# Mutating a minibinder against a DUF4442 domain-containing protein

The target is a DUF4442 domain-containing protein from Bacteroidota.

Target sequence: MSFYQELANLLEKSPNKHKYLKLFFNISPMYRRSCGRLIEISKDMHYIKGKIIFSYKNMNYMGTMFGGSMLSATDPIYMVQLTQILGKKYVVWDKSVKAKFKRPIKKTVWVEYIFTENEIKNIKKIIEEEDEITITKQLKIKDIEGNVYAELEKELYVSTLAFYKEKLRLRESNK

Starting binder sequence: GFTAADIQEDFEVLLFMYRLFVGPDNKDPDTIRAFAAESFDDLGYDDPELFEQVVEMMKEALNQ

Predicted structure:
Amino acid sequence: MSFYQELANLLEKSPNKHKYLKLFFNISPMYRRSCGRLIEISKDMHYIKGKIIFSYKNMNYMGTMFGGSMLSATDPIYMVQLTQILGKKYVVWDKSVKAKFKRPIKKTVWVEYIFTENEIKNIKKIIEEEDEITITKQLKIKDIEGNVYAELEKELYVSTLAFYKEKLRLRESNK
Amino acid sequence: GFTAADIQEDFEVLLFMYRLFVGPDNKDPDTIRAFAAESFDDLGYDDPELFEQVVEMMKEALNQ
């Protein structure tokens, strides 16, 4: 039995899963290496706030924040967030990321991840009608004053678990 | 405020994450304490007596 299965079971049962997901990321070696830190996860999972700390650990040759730090610190958040909102009947995958590094960064910056109730309703409705959807999320990396330093565009694949399994079966049959 | 049930759940999660990220075989008291201290800050606790209690609970559980 894998530890990840045990964690999934624990989080499913707990009204405090938002608290434990925050702890999990912040103490995991993988996320620590990104120089990211989650500051807040709302109880319903619809709002997440994080920061990316600037230090010698993620300084590039030019003396500014390494773009890879921004990519790695933001990479897993939308997928985990949406997975927790939708639950076990759905599958969520990262598809792509596009990044625009608009201004050099020499300080800690912040990022917010938001899904509205209407977005979730629309995702579920389209999946009910079309079985799957690709969604696009816009992410802005800002300082405390709200100045934008980078913009990321994240594509996520979403479907029902049942549809995804059949899709994989058909793909294997057509090889 | 934190209830006794909430504290027990937090402890079980801390123990699980210790086993995952540090390893079930690392019983070094300084390592356990450092992990608990960092986790305690992230959980939002600010009670030195509760902290020492959690550290001792972790030491006991890992030596089972």

All structures here are computer models, and every effect on binding is predicted from them rather than measured.

## 1. Glu12→Arg, Asp30→Glu and Ala34→Ser

The variant carrying Glu12→Arg, Asp30→Glu and Ala34→Ser has a tighter predicted grip on the target than the starting design. In the binder's first helix, Glu12 makes no lasting contact, and the arginine replacing it only grazes target Leu10. Positions 30 and 34, in the second helix, have no stable contact before or after. The contacts do little to explain the gain, and no single mutation can be credited. All three are carried forward in the running best.

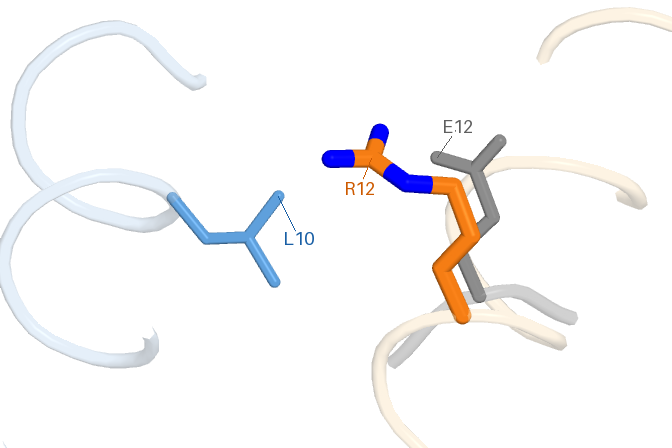
Glu12→Arg beside target Leu10, with the old side chain in gray, the new one in orange and the target in blue. Dashes in these pictures mark polar contacts in a single prediction; the text counts only contacts that most of the models share.

## 2. Leu43→His

Introduced into the running best, Leu43→His produces a large predicted loss in binding. Leu43, in the binder's second helix, rests against target Lys19 and Leu23. With histidine there, the model finds no reliable binding arrangement. A polar ring is probably a poor substitute for leucine against another leucine and the hydrocarbon stem of a lysine. Leu43 stays.

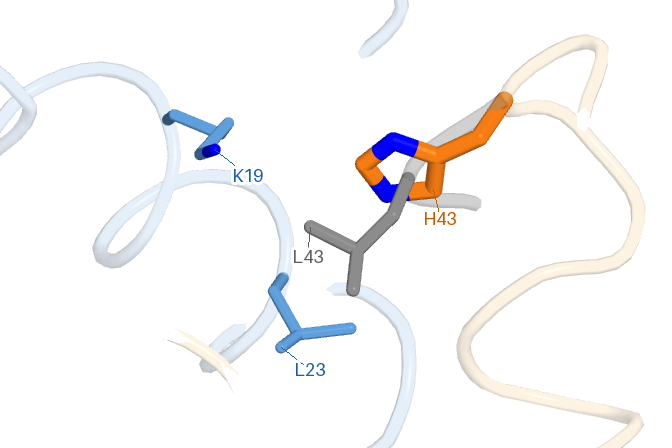
Leu43→His near target Lys19 and Leu23, with the variant laid onto the earlier design's pose.

## 3. Val13→Met, Phe21→Leu and Ser39→Tyr

With the running best as the baseline, Val13→Met, Phe21→Leu and Ser39→Tyr together lower predicted affinity sharply. In the binder's first helix, Val13 contacts target Leu10 and Tyr20, while Phe21 lies against Phe24, Ile27, Ser28 and Pro29. Binder Ser39, in the second helix, just reaches target Leu23 and Ile27.

The variant cannot be placed on the target with confidence. Leucine may cover less surface than the phenylalanine ring, and the two enlarged side chains may crowd the interface, but these effects cannot be separated. None of the mutations is kept.

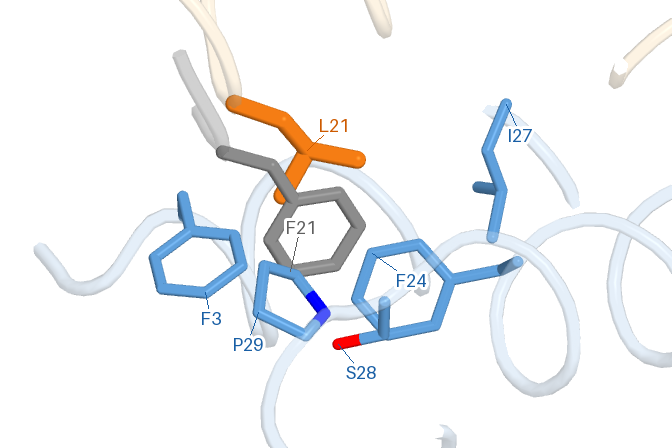
Phe21→Leu with target Phe3, Phe24, Ile27, Ser28 and Pro29.

## 4. Phe16→Asp

The modelled interaction between the target and the Phe16→Asp variant suffers. Phe16, in the binder's first helix, leans on target Phe3 and Glu6. The aspartate instead contacts target Leu10 and Tyr20, forming a hydrogen bond with the tyrosine.

Other contacts shift too. Binder Val13, Met17 and Leu20 gain contacts with target Lys19, Tyr20 and Glu6, respectively. Binder Glu9 loses its hydrogen bond to target Ser14 and its packing against Tyr20, and binder Asp10 loses a hydrogen bond to that tyrosine. The new contacts apparently cannot repay these losses and the missing aromatic ring, so Phe16 is retained.

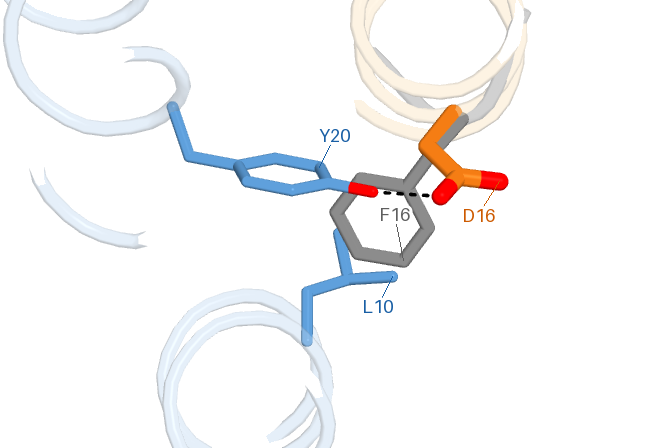
Phe16→Asp with target Leu10 and Tyr20, the old binder laid onto the new pose.

## 5. Glu9→Tyr

Following Glu9→Tyr, the complex is predicted to be less stable. Glu9, in the binder's first helix, forms hydrogen bonds with target Ser14, Asn16 and Tyr20 and also lies against the Tyr20 ring. The variant's position on the target is uncertain. A carboxylate can accept hydrogen bonds from several directions, an arrangement that a single hydroxyl on a rigid ring probably cannot reproduce. The running best keeps Glu9.

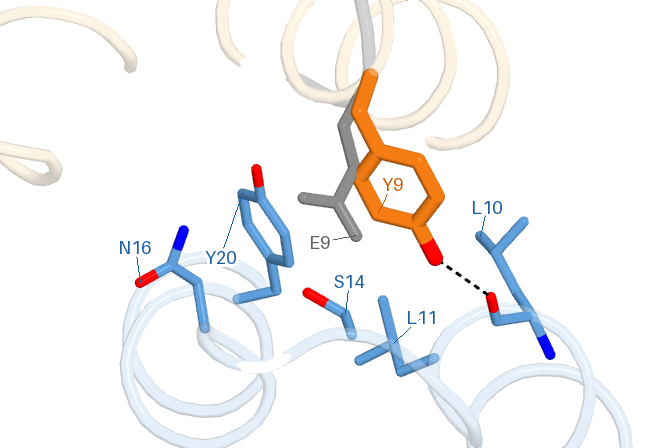
Glu9→Tyr with target Leu10, Leu11, Ser14, Asn16 and Tyr20.

## 6. Asp6→Glu

In this model, Asp6→Glu appears to leave the binder no better or worse at binding the target. Asp6, early in the first helix, brushes target Asn16 and Tyr20, and the glutamate brushes only Tyr20. Lengthening a peripheral side chain while preserving its charge seems to matter little. The mutation is not adopted.

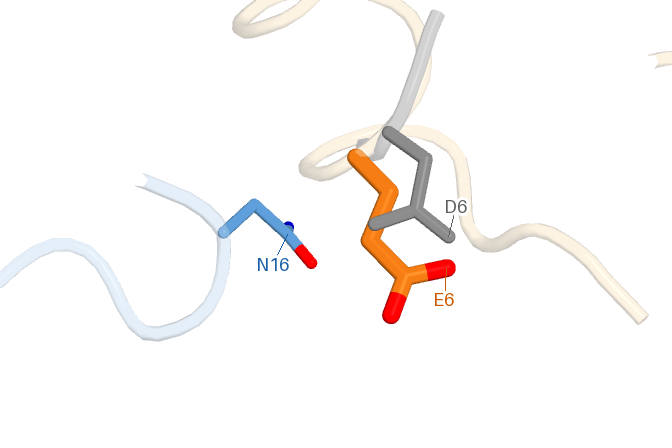
Asp6→Glu near target Asn16.

## 7. Met17→Thr

The Met17→Thr variant's predicted grip on the target is far looser than that of the running best. Met17 extends from the binder's first helix to target Leu23 and Phe24, and no convincing complex emerges once it is replaced. Methionine is long, flexible and nonpolar, whereas threonine is short, bears a hydroxyl and is less suited to a helix. It probably leaves this hydrophobic surface unfilled. Met17 remains.

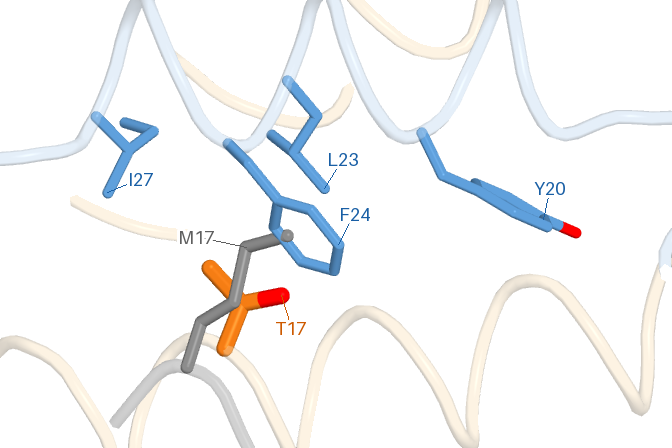
Met17→Thr with target Tyr20, Leu23, Phe24 and Ile27.

## 8. Arg12→Glu, Glu38→Ala and Asp42→Asn

Introduced into the running best, Arg12→Glu, Glu38→Ala and Asp42→Asn produce no net change in predicted binding. Restoring glutamate at binder position 12 removes the faint contact with target Leu10. In the second helix, Ala38 gives up the salt bridge that Glu38 makes with target Arg32.

Binder Asn42 lacks the aspartate's salt bridges to target Lys22 and Arg37 and its contacts with Asn26. It keeps a backbone hydrogen bond with Lys22, packs against Lys22 and Leu23, and bonds to the Leu23 backbone. The salt bridges thus seem dispensable in this combination, perhaps because asparagine's contacts compensate. The running best is unchanged.

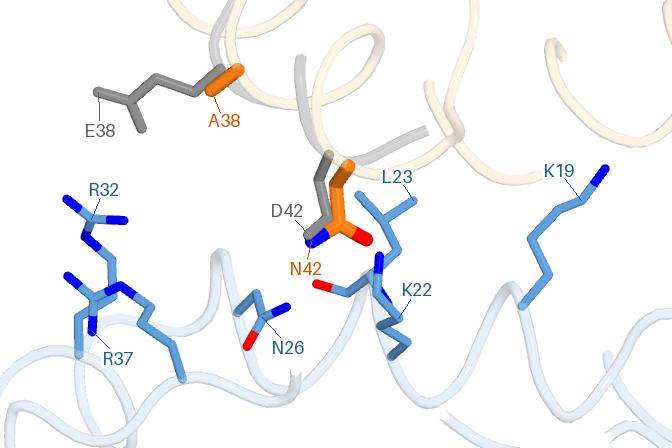
Asp42→Asn and Glu38→Ala with target Lys19, Lys22, Leu23, Asn26, Arg32 and Arg37.

## 9. Phe21→Tyr, Glu38→Arg and Leu43→Lys

Relative to the running best, Phe21→Tyr, Glu38→Arg and Leu43→Lys lower predicted affinity greatly. The model offers no dependable pose, and each mutation has a plausible cost. Binder Tyr21 brings a hydroxyl to the largely nonpolar patch around target Phe24, Ile27 and Pro29. Arg38 turns a salt bridge with target Arg32 into a meeting of like charges, and Lys43 puts a positive charge where leucine contacts target Lys19 and Leu23. Their shares of the loss are unknown, and all are discarded.

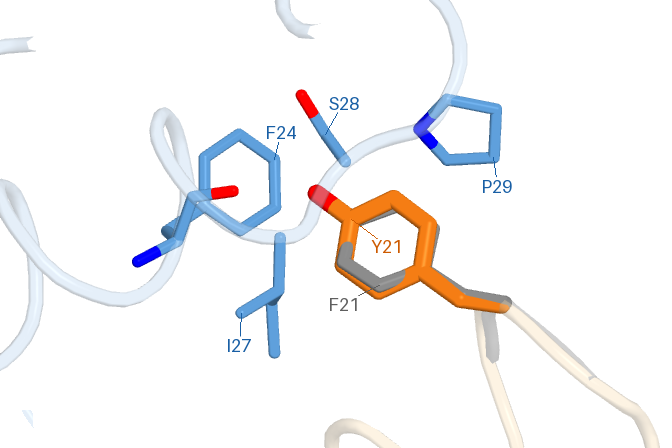
Phe21→Tyr with target Phe24, Ile27, Ser28 and Pro29, the variant laid onto the earlier design's pose.

## 10. Phe35→Ile

The predicted interaction between the target and the Phe35→Ile variant is essentially unaffected. Both side chains reach from the binder's second helix to target Ile27, suggesting that this contact does not require an aromatic ring.

Elsewhere, gains and losses appear to balance. Binder Met17 picks up target Tyr20, and binder Glu38 gains a salt bridge and a backbone hydrogen bond with target Arg37. Binder Glu9 loses its bond to target Ser14, while binder Asp42 loses its salt bridge to Lys22 and its packing against Leu23. Phe35 stays in the running best.

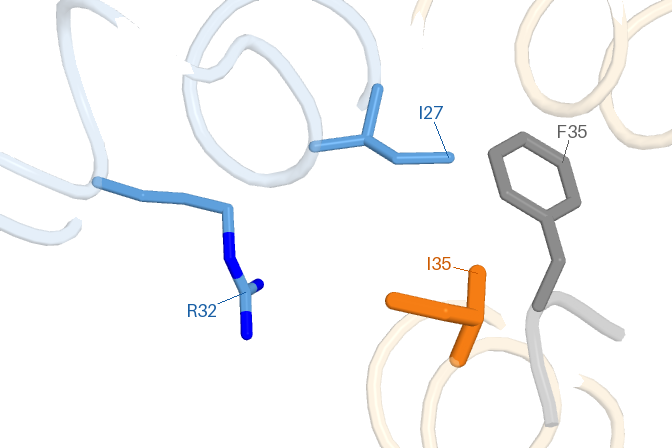
Phe35→Ile with target Ile27 and Arg32.

## 11. Phe16→Tyr, Glu38→Val and Leu43→His

Following Phe16→Tyr, Glu38→Val and Leu43→His, the complex is expected to be much less stable. No trustworthy binding geometry is found. Binder Tyr16 adds a hydroxyl near target Phe3 and Glu6, Val38 cannot form the salt bridge with target Arg32, and His43 replaces the leucine lying against target Lys19 and Leu23. Because Leu43→His alone causes a large predicted loss in variant 2, this result says little about the other two mutations. None is carried forward.

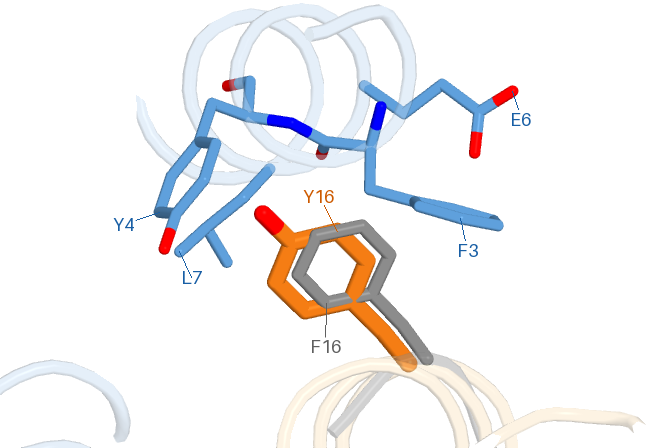
Phe16→Tyr with target Phe3, Tyr4, Glu6 and Leu7, the variant laid onto the earlier design's pose.

## 12. Asp41→Glu

In this model, Asp41→Glu appears to leave the binder better at binding the target. Asp41, in the second helix, forms a salt bridge with target Arg37, whereas the glutamate has no persistent target contact. The contacts therefore do not explain the gain. Glutamate generally favors helices more than aspartate does, so it may steady the helix bearing binder Asp42 and Leu43. This variant becomes the running best.

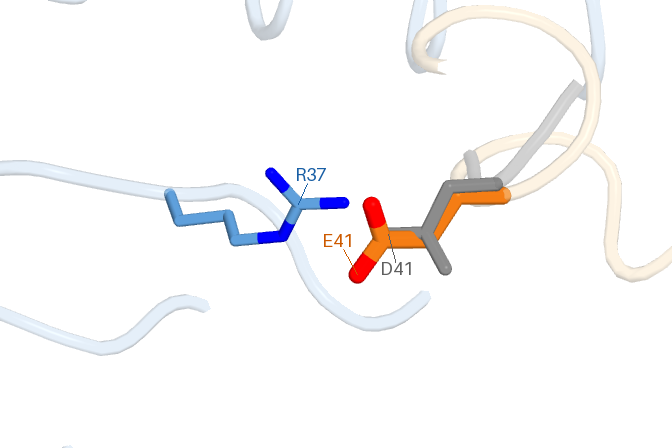
Asp41→Glu near target Arg37.

## 13. Leu20→Trp, Phe21→Lys and Tyr45→Arg

With Leu20→Trp, Phe21→Lys and Tyr45→Arg, the binder's predicted grip is far looser than before. Binder Leu20 lies against target Phe3 and Phe24, next to Phe21 on its patch from Phe24 to Pro29. Binder Tyr45, in the loop after the second helix, lightly touches target Lys19.

The model cannot settle this variant on the target. Tryptophan may be too bulky, lysine brings charge to a hydrophobic surface, and arginine may repel Lys19. Any of these could contribute, and the set is dropped.

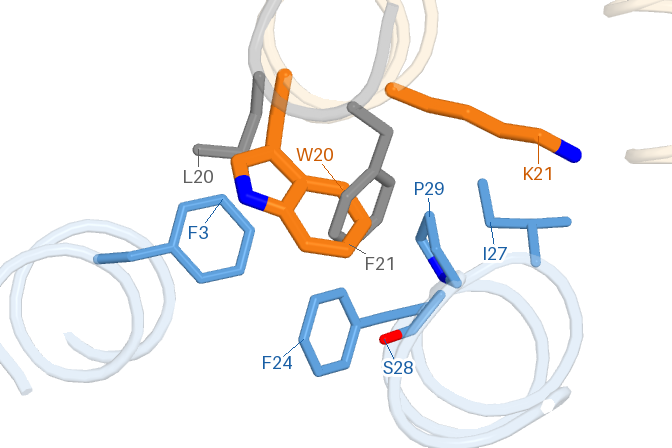
Phe21→Lys and Leu20→Trp with target Phe3, Phe24, Ile27, Ser28 and Pro29.

## 14. Val13→Tyr

Introduced into the running best, Val13→Tyr produces a predicted loss in binding. Val13, in the binder's first helix, now sits against target Leu11 and Tyr20. Tyrosine keeps both contacts, extends to target Leu7 and Leu10, and hydrogen bonds to the backbone of Leu10 and Leu11. These added contacts do not account for a loss. The large ring may strain the surrounding fit, a reminder that touching more of the target need not help. Val13 is retained.

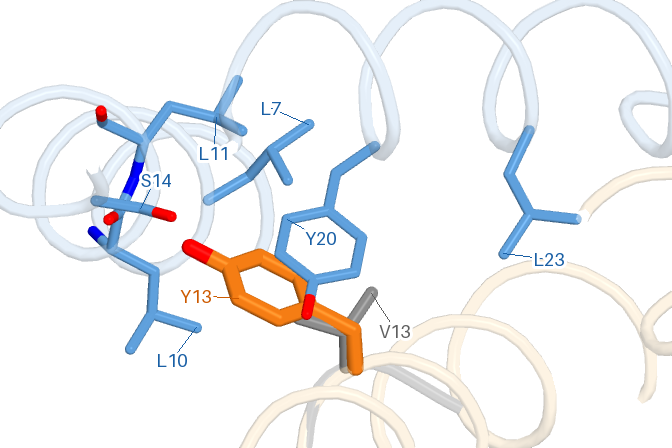
Val13→Tyr with target Leu7, Leu10, Leu11, Ser14, Tyr20 and Leu23.

## 15. Tyr45→Asp

With the running best as the baseline, Tyr45→Asp lowers predicted affinity steeply. Binder Tyr45 makes only glancing contact with target Lys19, yet its replacement leaves no well-defined complex, even though aspartate could in principle pair with lysine. So faint a contact cannot explain the result. The tyrosine may instead support the binder's own fold around this loop, a role that neither aspartate nor the arginine of variant 13 would readily fill. Tyr45 stays.

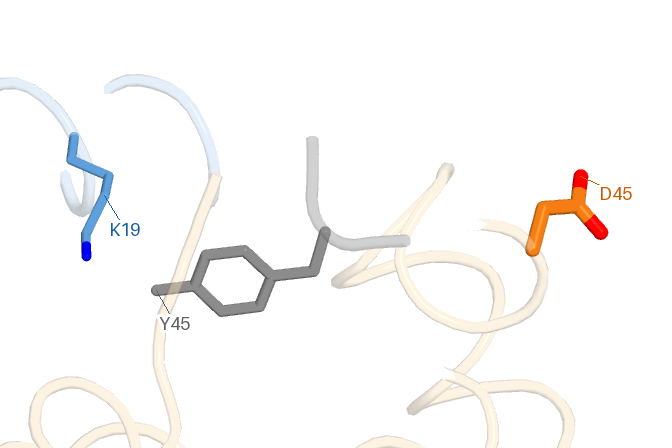
Tyr45→Asp near target Lys19, with the variant laid onto the earlier design's pose.

## 16. Asp10→Leu

The predicted interaction between the target and the Asp10→Leu variant benefits greatly. Asp10, in the binder's first helix, forms a salt bridge with target Lys19 and both packs against and hydrogen bonds to target Tyr20. The leucine only skims Tyr20, but in the second helix binder Ser39 now packs against target Leu23, and binder Leu43 against Tyr20.

Partly burying a carboxylate costs it favorable interactions with water, which its new bonds may not repay. Removing that charge may let the neighboring nonpolar surfaces close together, and leucine also suits a helix better. The mutation is kept.

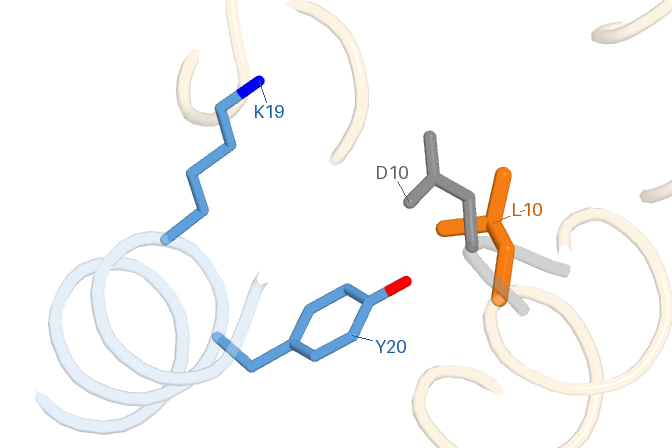
Asp10→Leu with target Lys19 and Tyr20.

## What the predictions favor for this target

The best design overall is variant 16, which carries Asp10→Leu, Glu12→Arg, Asp30→Glu, Ala34→Ser and Asp41→Glu. It has a confidently modelled interface and is predicted to bind far better than the starting design.

Final binder sequence: GFTAADIQELFRVLLFMYRLFVGPDNKDPETIRSFAAESFEDLGYDDPELFEQVVEMMKEALNQ

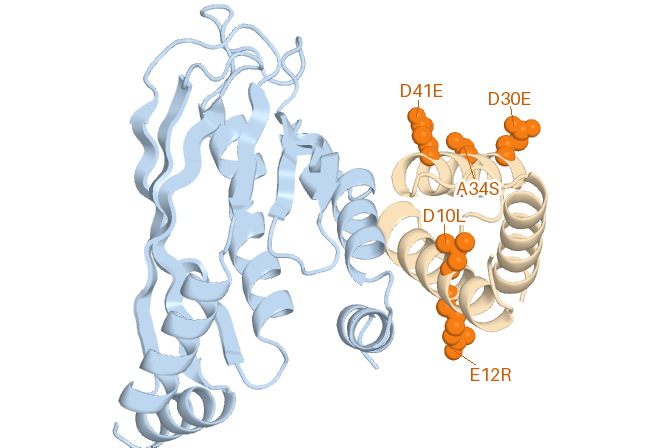
The whole final complex, with the target in pale blue, the binder in pale orange and side chains that differ from the start as orange spheres.

The predictions favor a hydrophobic face spanning two binder helices. Binder Val13 meets target Tyr20, Phe16 covers Phe3 and Leu7, Met17 reaches Leu23 and Phe24, and Leu43 lies against Lys19, Tyr20 and Leu23. Single mutations support a compact side chain at 13, an aromatic one at 16, a long nonpolar one at 17 and leucine at 43. Binder Leu20 and Phe21 extend this face across target Phe3, Phe24, Ile27 and Pro29, although they are changed only in combinations. Position 35 accepts phenylalanine or isoleucine against target Ile27.

Among the polar contacts, the predictions favor keeping binder Glu9, which bonds to target Ser14. The salt bridges from binder Glu38 and Asp42 to target Arg32, Lys22 and Arg37 appear more negotiable. Binder positions with little direct contact matter too, with leucine preferred to aspartate at 10, glutamate to aspartate at 41, and tyrosine to aspartate at 45.

The changes to avoid, by these predictions, are polar or charged replacements in the hydrophobic face, tyrosine at binder position 9 or 13, and loss of the ring at 45. A salt bridge is not worth keeping for its own sake when the modelled interface fares better without it.